Student: Which residue stands out at this site on the peptidoglycan-binding domain-containing protein from Shewanella?

Tutor: An arginine, followed in its loop by a proline and, further on, a phenylalanine. All the structures and binding effects we discuss are computed, not measured.

Student: Here is the target: MAKLIITQSVGVGGVNTPNDVKAVQGALNNLLGLIPPTRKLVEDGRLGSRPEHSKTVAAIKIFQSKSVGMVRPDGKIDANGRSHRKFNEKLSAYLAASVVPISGSLKVILKKNLEKYEGRVPHMYLDTVGKVTVGVGHMMTGFQAAQKVPFVVSSTGVPATAKQIEDEFNVIQKRPFGKDFEANEFKVLTSLILTDSVMNNQVQEHITRAC

And the starting minibinder: SKEEEREMRRLRKEAKELRKEAKKYGFAEDAQFKSLMRAIREIDNLEVLRALVKKARAIVKVEKKFAERAARR

Here is the predicted structure of the unmutated complex.
Amino acid sequence: MAKLIITQSVGVGGVNTPNDVKAVQGALNNLLGLIPPTRKLVEDGRLGSRPEHSKTVAAIKIFQSKSVGMVRPDGKIDANGRSHRKFNEKLSAYLAASVVPISGSLKVILKKNLEKYEGRVPHMYLDTVGKVTVGVGHMMTGFQAAQKVPFVVSSTGVPATAKQIEDEFNVIQKRPFGKDFEANEFKVLTSLILTDSVMNNQVQEHITRAC
Amino acid sequence: SKEEEREMRRLRKEAKELRKEAKKYGFAEDAQFKSLMRAIREIDNLEVLRALVKKARAIVKVEKKFAERAARR
């Protein structure tokens, strides 16, 4: 998801295997903010009988012009070529920011979670003694422990990568802590959350262990 | 449009100032903040850019507040 993987060329004069075309369509849909006025593409793995007229190829050309810097976009992505490498550079930067919510949806998700489950913190924070914590008091002793927790990117709901989790854990871990630093104040420094179901499972685990 | 381009330039100039603040407070090299600054430089969509800069403002505000509280100890 965070990386475009193709085996053959895609586009005008490309090999255009269905899997590779679908991967390119998905990558373009993740980068719509960089290629206006492109609308979300159907991820069907098809360019049609005339690839040069497809919406997918039009989007490739816009990406090549605006992001790769090609004066004459050719509408073709070669595996490991210039355009392919630029795609992966942009995907990494764009998804790693994880702050590009479609307006409103991130805010709604976070608000509902907090209101529904008082005393439950869906994002990482430091407890009063400096332990990185999430959910219903779940302490994580290091970033590897955090990587076993099923975080999602709050703006998209997509499962977080191990690198995203490590980076956010390290940001939170380095912050000040104590009774003057409430859990909700760490929220703005985070982009990863637990879902309600994951936090419910934490509550059940605590109940089971206390018995 | 030319209005959108002017606003985008203004927002990117603001982000440069926010990065200077981040350097002053020691978090400019955090992976998440670096990625945010990169995205701000590269996004070619005004609504998205506004959201990114708003996040950067919020981060700097919280980090400054945290630094000030920590200093009072």

Tutor: Mutations are always in the binder, and residues numbered above 73 are always the target's. The binder's third helix lies along Arg175, Pro176, Phe181 and Leu189, while its second begins near Asp167.

Student: Does the first trial, Val62Ala with Phe66Leu, bind more poorly than the start, as my colleague thinks?

Tutor: Yes, far more poorly by prediction. Val62 rests on Val188 and Leu189, and Phe66 against Arg175, Pro176, Phe181, Glu185 and Phe186. The variant has no reliable placement, perhaps because smaller side chains underfill this largely hydrophobic surface.

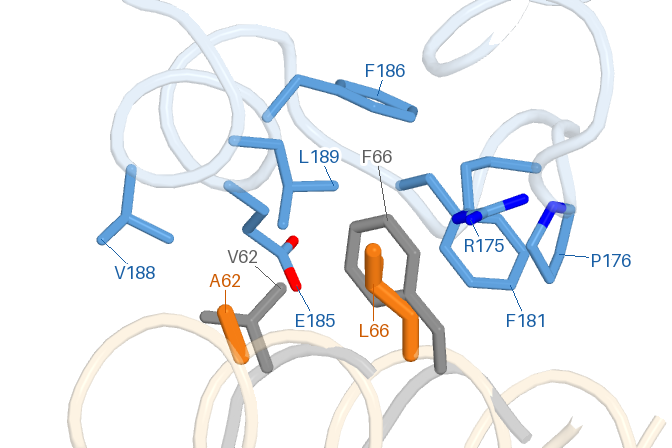
Val62Ala and Phe66Leu near target Phe181 and Leu189, with old side chains gray, new ones orange and target residues blue. Throughout, dashed lines are the polar contacts of just the one model drawn; the discussion ignores those that don't recur across predictions.

Student: What happens to binding with Ala51Ser and Arg69Ala?

Tutor: It likely falls sharply. Ala51 has no steady contact, but Arg69 hydrogen-bonds to the Asp180 backbone, lies against Phe181 and pairs with Glu185. Alanine's methyl cannot replace that, which may be why the docking becomes uncertain.

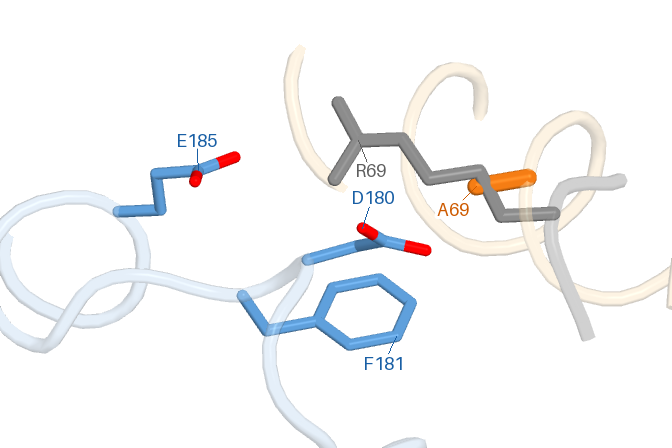
Arg69Ala beside target Asp180, Phe181 and Glu185.

Student: Would Val62Arg with Lys65Arg leave binding unaffected?

Tutor: No, predicted binding drops steeply, with no dependable pose. Lys65 only grazes Glu185 and its replacement keeps the charge, so I suspect the charged arginine at 62, facing nonpolar Val188 and Leu189.

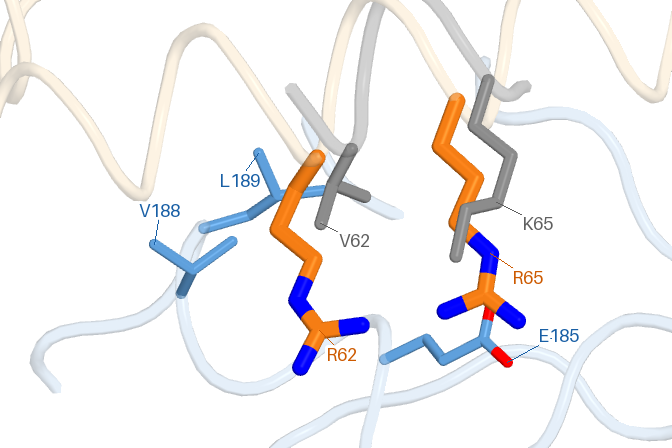
Val62Arg and Lys65Arg near target Glu185, Val188 and Leu189.

Student: Is the binder worse after Asp30Leu and Arg69Phe?

Tutor: Yes, it is predicted to be far worse, and cannot be placed confidently. Hydrophobic side chains cannot form the salt bridges from Asp30 to Arg175 and Arg69 to Glu185. Either loss could matter.

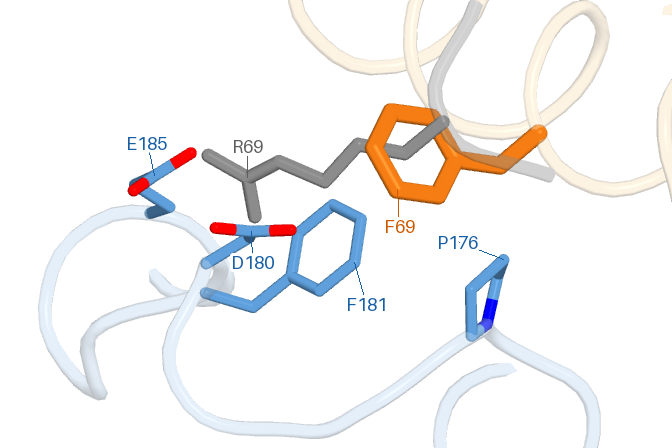
Arg69Phe near target Pro176, Asp180, Phe181 and Glu185.

Student: Do Asp30Glu and Arg38Leu make it less sticky?

Tutor: No, it is modelled as stickier, and becomes the working design. Glu30 keeps the Arg175 bridge, though not aspartate's contact with Val171. Leu38 meets Glu89 and Ser92, where arginine had no steady partner. Binder Ala39 and Glu42 also reach Ala93, and Glu42 pairs with Lys86. The broader footprint may explain the gain.

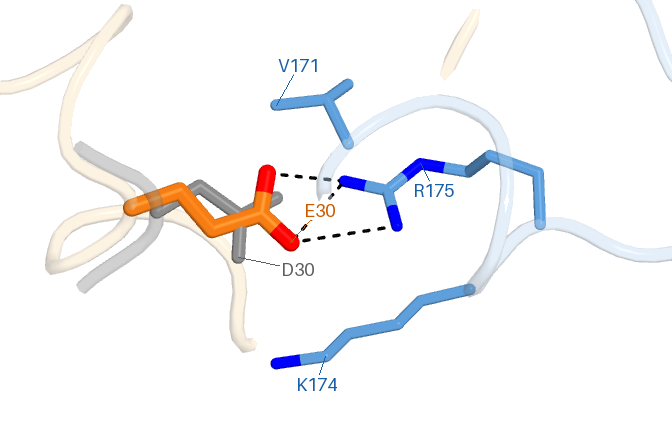
Asp30Glu near target Val171, Lys174 and Arg175.

Student: Phe27Glu, Ile43Trp and Arg69Lys: keep, cut or indifferent?

Tutor: Cut; predicted binding worsens greatly. Glu27 bridges to Arg175, which phenylalanine only brushed, and Lys69 retains arginine's partners. But Trp43 leaves isoleucine's contacts with Ala93 and Ala97 for target Leu31, Gly33 and Leu34. The binder shifts and loses several second-helix contacts, possibly to accommodate that bulky ring.

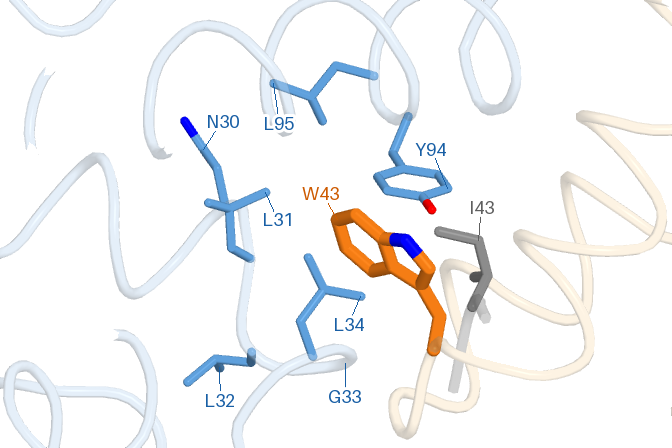
Ile43Trp near target Leu31, Gly33, Leu34 and Tyr94.

Student: My colleague expects Leu36Phe with Arg73Ala to bind more poorly than the working design. Does it?

Tutor: Yes, the prediction agrees. Leu36 only skims Val100, whereas Phe36 rests on Ala96 and Val99. However, Ala73 loses arginine's hydrogen bond to the Phe177 backbone and its bridge to Asp180. The added packing may not repay those polar losses.

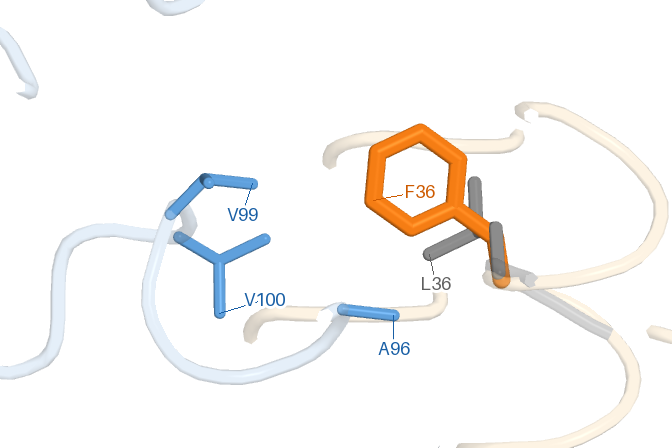
Leu36Phe near target Ala96, Val99 and Val100.

Student: What do Gln32Tyr and Leu52Met do to binding?

Tutor: It likely plunges, and no clear pose emerges. Gln32 fits against Asp167, Glu168 and Val171, hydrogen-bonding to Glu168, where a rigid ring may be too large. Methionine could also disturb Leu52's fit against Ala97 and Val100.

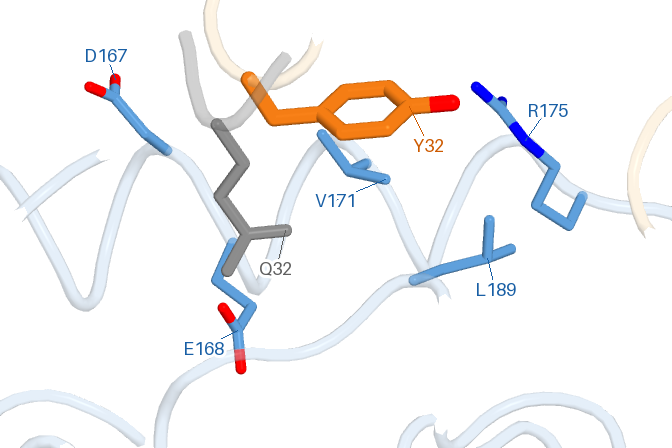
Gln32Tyr near target Asp167, Glu168 and Val171.

Student: Is binding unchanged by Ile43Thr with Lys55Gln?

Tutor: No, it is expected to drop a long way. Lys55 donates hydrogen bonds to the backbone of Val188 and Thr190; the shorter, neutral glutamine bonds to the Val99 backbone instead. Thr43 loses isoleucine's hold on Ala93, Tyr94 and Ala97, and neighbouring second-helix contacts lapse. Either change could contribute.

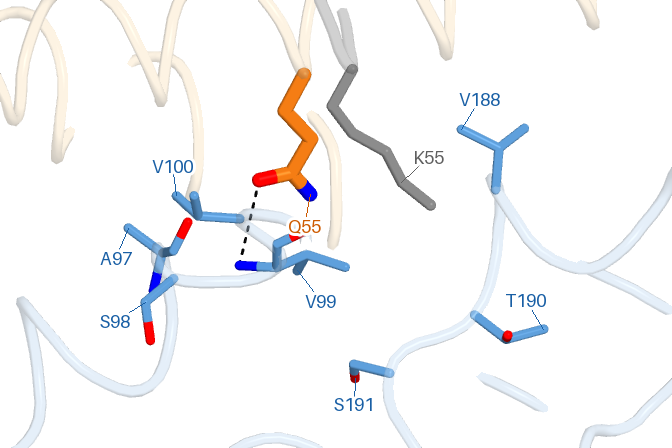
Lys55Gln near target Val99, Val188 and Thr190.

Student: Do Leu38Val and Ala58Met make a worse binder?

Tutor: Yes, worse in the model. Met58 leans on Val188, which alanine hardly reaches, but the shorter Val38 loses Glu89 and Ser92. The binder shifts and the Glu42 bridge to Lys86 breaks. Methionine may be wedging the surfaces apart.

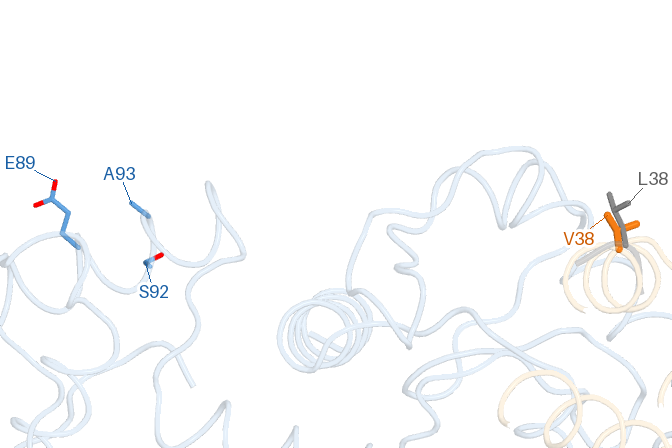
Leu38Val near target Glu89, Ser92 and Ala93.

Student: Is it less sticky with Gln32Glu, Ile43Val and Arg73Lys?

Tutor: Yes, much less by prediction. Glu32 replaces a hydrogen bond to Glu168 with a nearby like charge, which should repel. Neither Val43 nor Lys73 keeps a steady contact, so even these conservative substitutions may be costly.

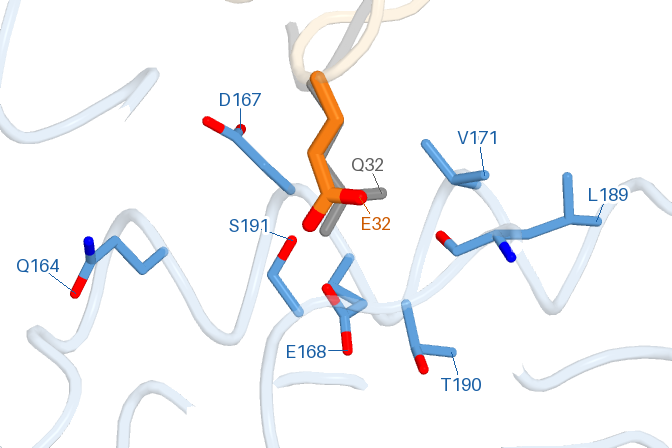
Gln32Glu near target Asp167, Glu168 and Val171.

Student: What is your call on Glu30Leu with Leu52Ile?

Tutor: Cut; computed binding is far weaker and the placement uncertain. Leucine cannot replace Glu30's bridge to Arg175, and isoleucine branches closer to the backbone than Leu52, possibly altering the fit against Ala97 and Val100.

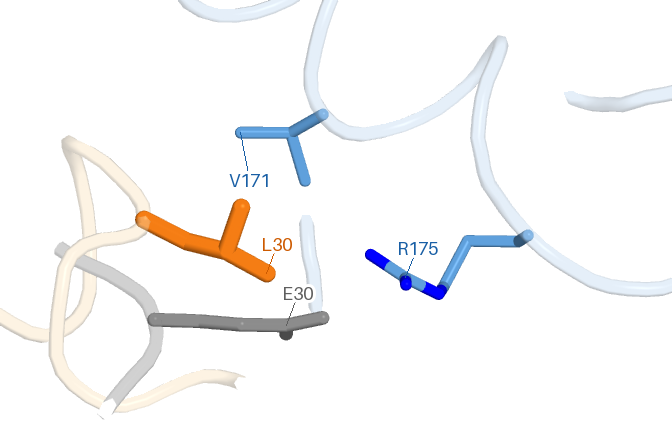
Glu30Leu near target Val171 and Arg175.

Student: Is my colleague right that Glu30Asp with Arg69Thr binds more poorly?

Tutor: Yes, far more poorly in the prediction, with no trustworthy pose. Aspartate already bridges to Arg175 in the starting design, so suspicion falls on threonine, short and uncharged, replacing Arg69's links to Asp180, Phe181 and Glu185.

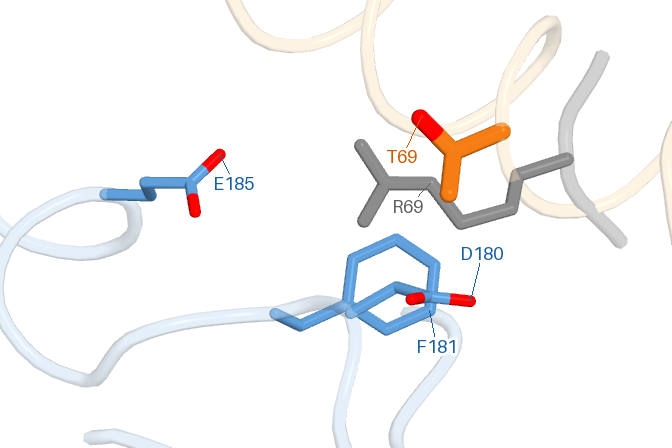
Arg69Thr beside target Asp180, Phe181 and Glu185.

Student: Where does binding go with Gln32Asn, Ala58Gly and Val62Ile?

Tutor: It likely rises greatly, making this the working design. Asn32 trades glutamine's hydrogen bond to Glu168 for one to the Leu189 backbone, while touching Val171. The larger Ile62 keeps Val188 and Leu189 and adds Glu185. Gly58, like alanine, scarcely meets Val188, and Glu30 gains a bridge to Lys174. The fit looks closer, but no single mutation can be credited.

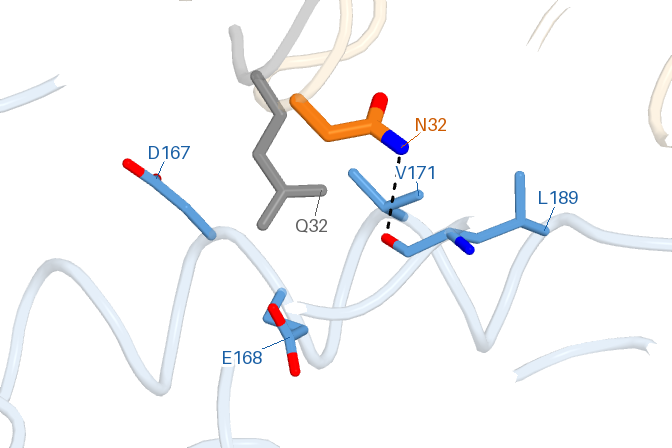
Gln32Asn near target Asp167, Glu168, Val171 and Leu189.

Student: Would Ile43Thr with Ala70Met leave binding as it is?

Tutor: No, predicted binding rises, and both mutations join the working design. Ala70 touches only Pro176; the long, flexible methionine covers Phe181 too, and Arg73 gains a bridge to Asp180. Thr43 again sheds its contacts, and nearby ones to Ser92, Ala93 and Lys86 go too. Better coverage of the loop plausibly outweighs that.

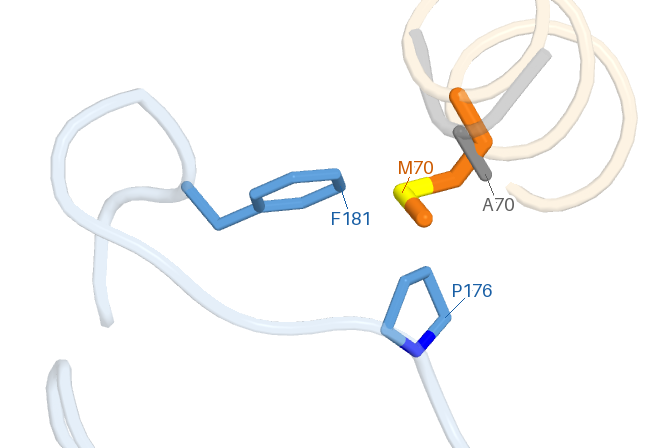
Ala70Met beside target Pro176 and Phe181.

Student: Is the binder worse after Leu36Phe and Lys65Asn?

Tutor: Yes, much worse by prediction. In the working design, Leu36 rests on Val99 and Lys65 pairs with Glu185. Phe36 merely brushes Ser191, neutral Asn65 hardly reaches Glu185, and the binder shifts. Ring bulk and lost charge could both play a part.

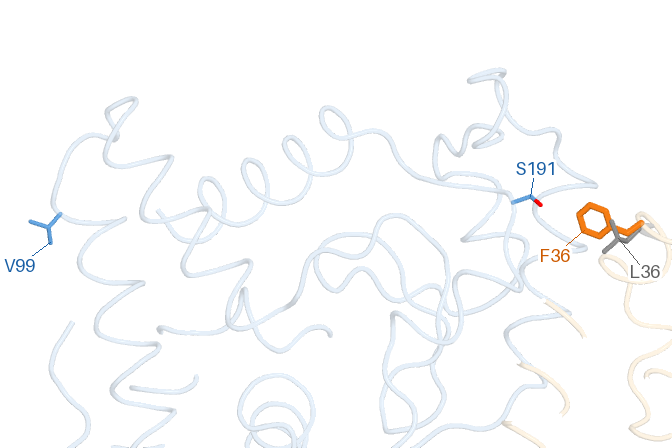
Leu36Phe near target Val99 and Ser191.

Student: Do Glu30Pro, Ala31Gly and Lys55Glu reduce stickiness?

Tutor: Yes, predicted stickiness falls sharply, with no credible pose. Proline cannot bridge to Arg175, glycine lacks the methyl that touches Asp167, and glutamate cannot donate Lys55's hydrogen bonds to the Val188 and Thr190 backbone.

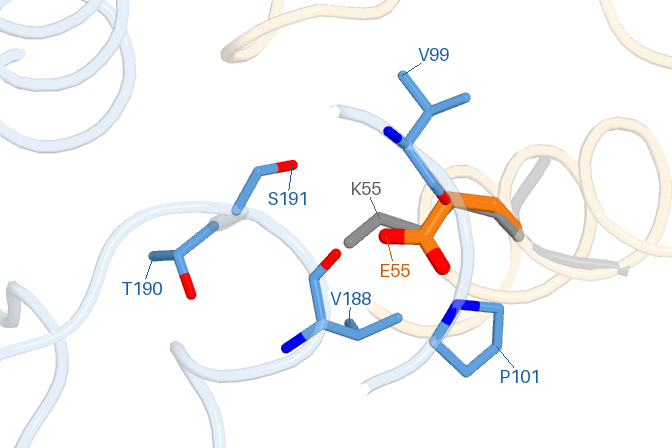
Lys55Glu, with the variant laid onto the earlier design's pose, near target Val99, Val188 and Thr190.

Student: Which design is best overall?

Tutor: The one carrying Asp30Glu, Gln32Asn, Arg38Leu, Ile43Thr, Ala58Gly, Val62Ile and Ala70Met, predicted to bind far better than the start, with a confidently modelled interface.

Its sequence is: SKEEEREMRRLRKEAKELRKEAKKYGFAEEANFKSLMLAIRETDNLEVLRALVKKARGIVKIEKKFAERMARR

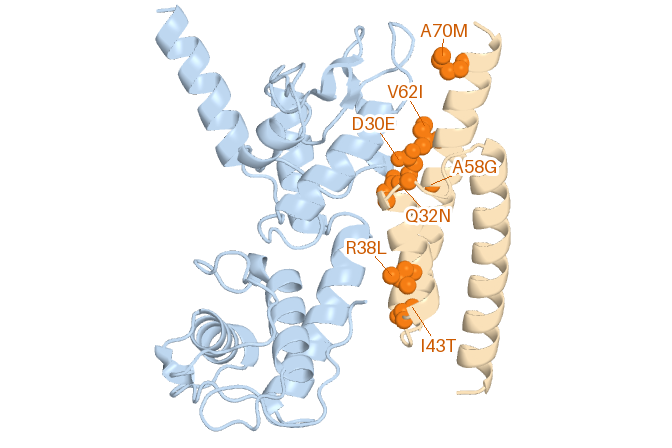
The final complex, target pale blue and binder pale orange, with side chains that differ from the start as orange spheres.

Student: So what does this target want from a binder?

Tutor: The predictions favor substantial hydrophobic side chains along the third helix: Ile59 and Ile62 against Leu189, and Phe66 and Met70 over Pro176 and Phe181. Around these, they favor acids at 30 and 63 for Arg175, Lys65 and Arg69 for Glu185, and Arg73 for Asp180 and the Phe177 backbone. Asn32 and Lys55 supply hydrogen bonds to the backbone from Val188 to Thr190, while Leu36 and Leu52 cover Val99.

Since mutations come in groups, the warnings are inferences. The predictions argue against shrinking 62 or 66, putting charge at 62, removing it from 30, 55 or 69, an acid at 32, and aromatic rings at 32, 36 or 43. Contacts around Ser92 and Ala93 appear expendable when the loop around Phe181 is well covered.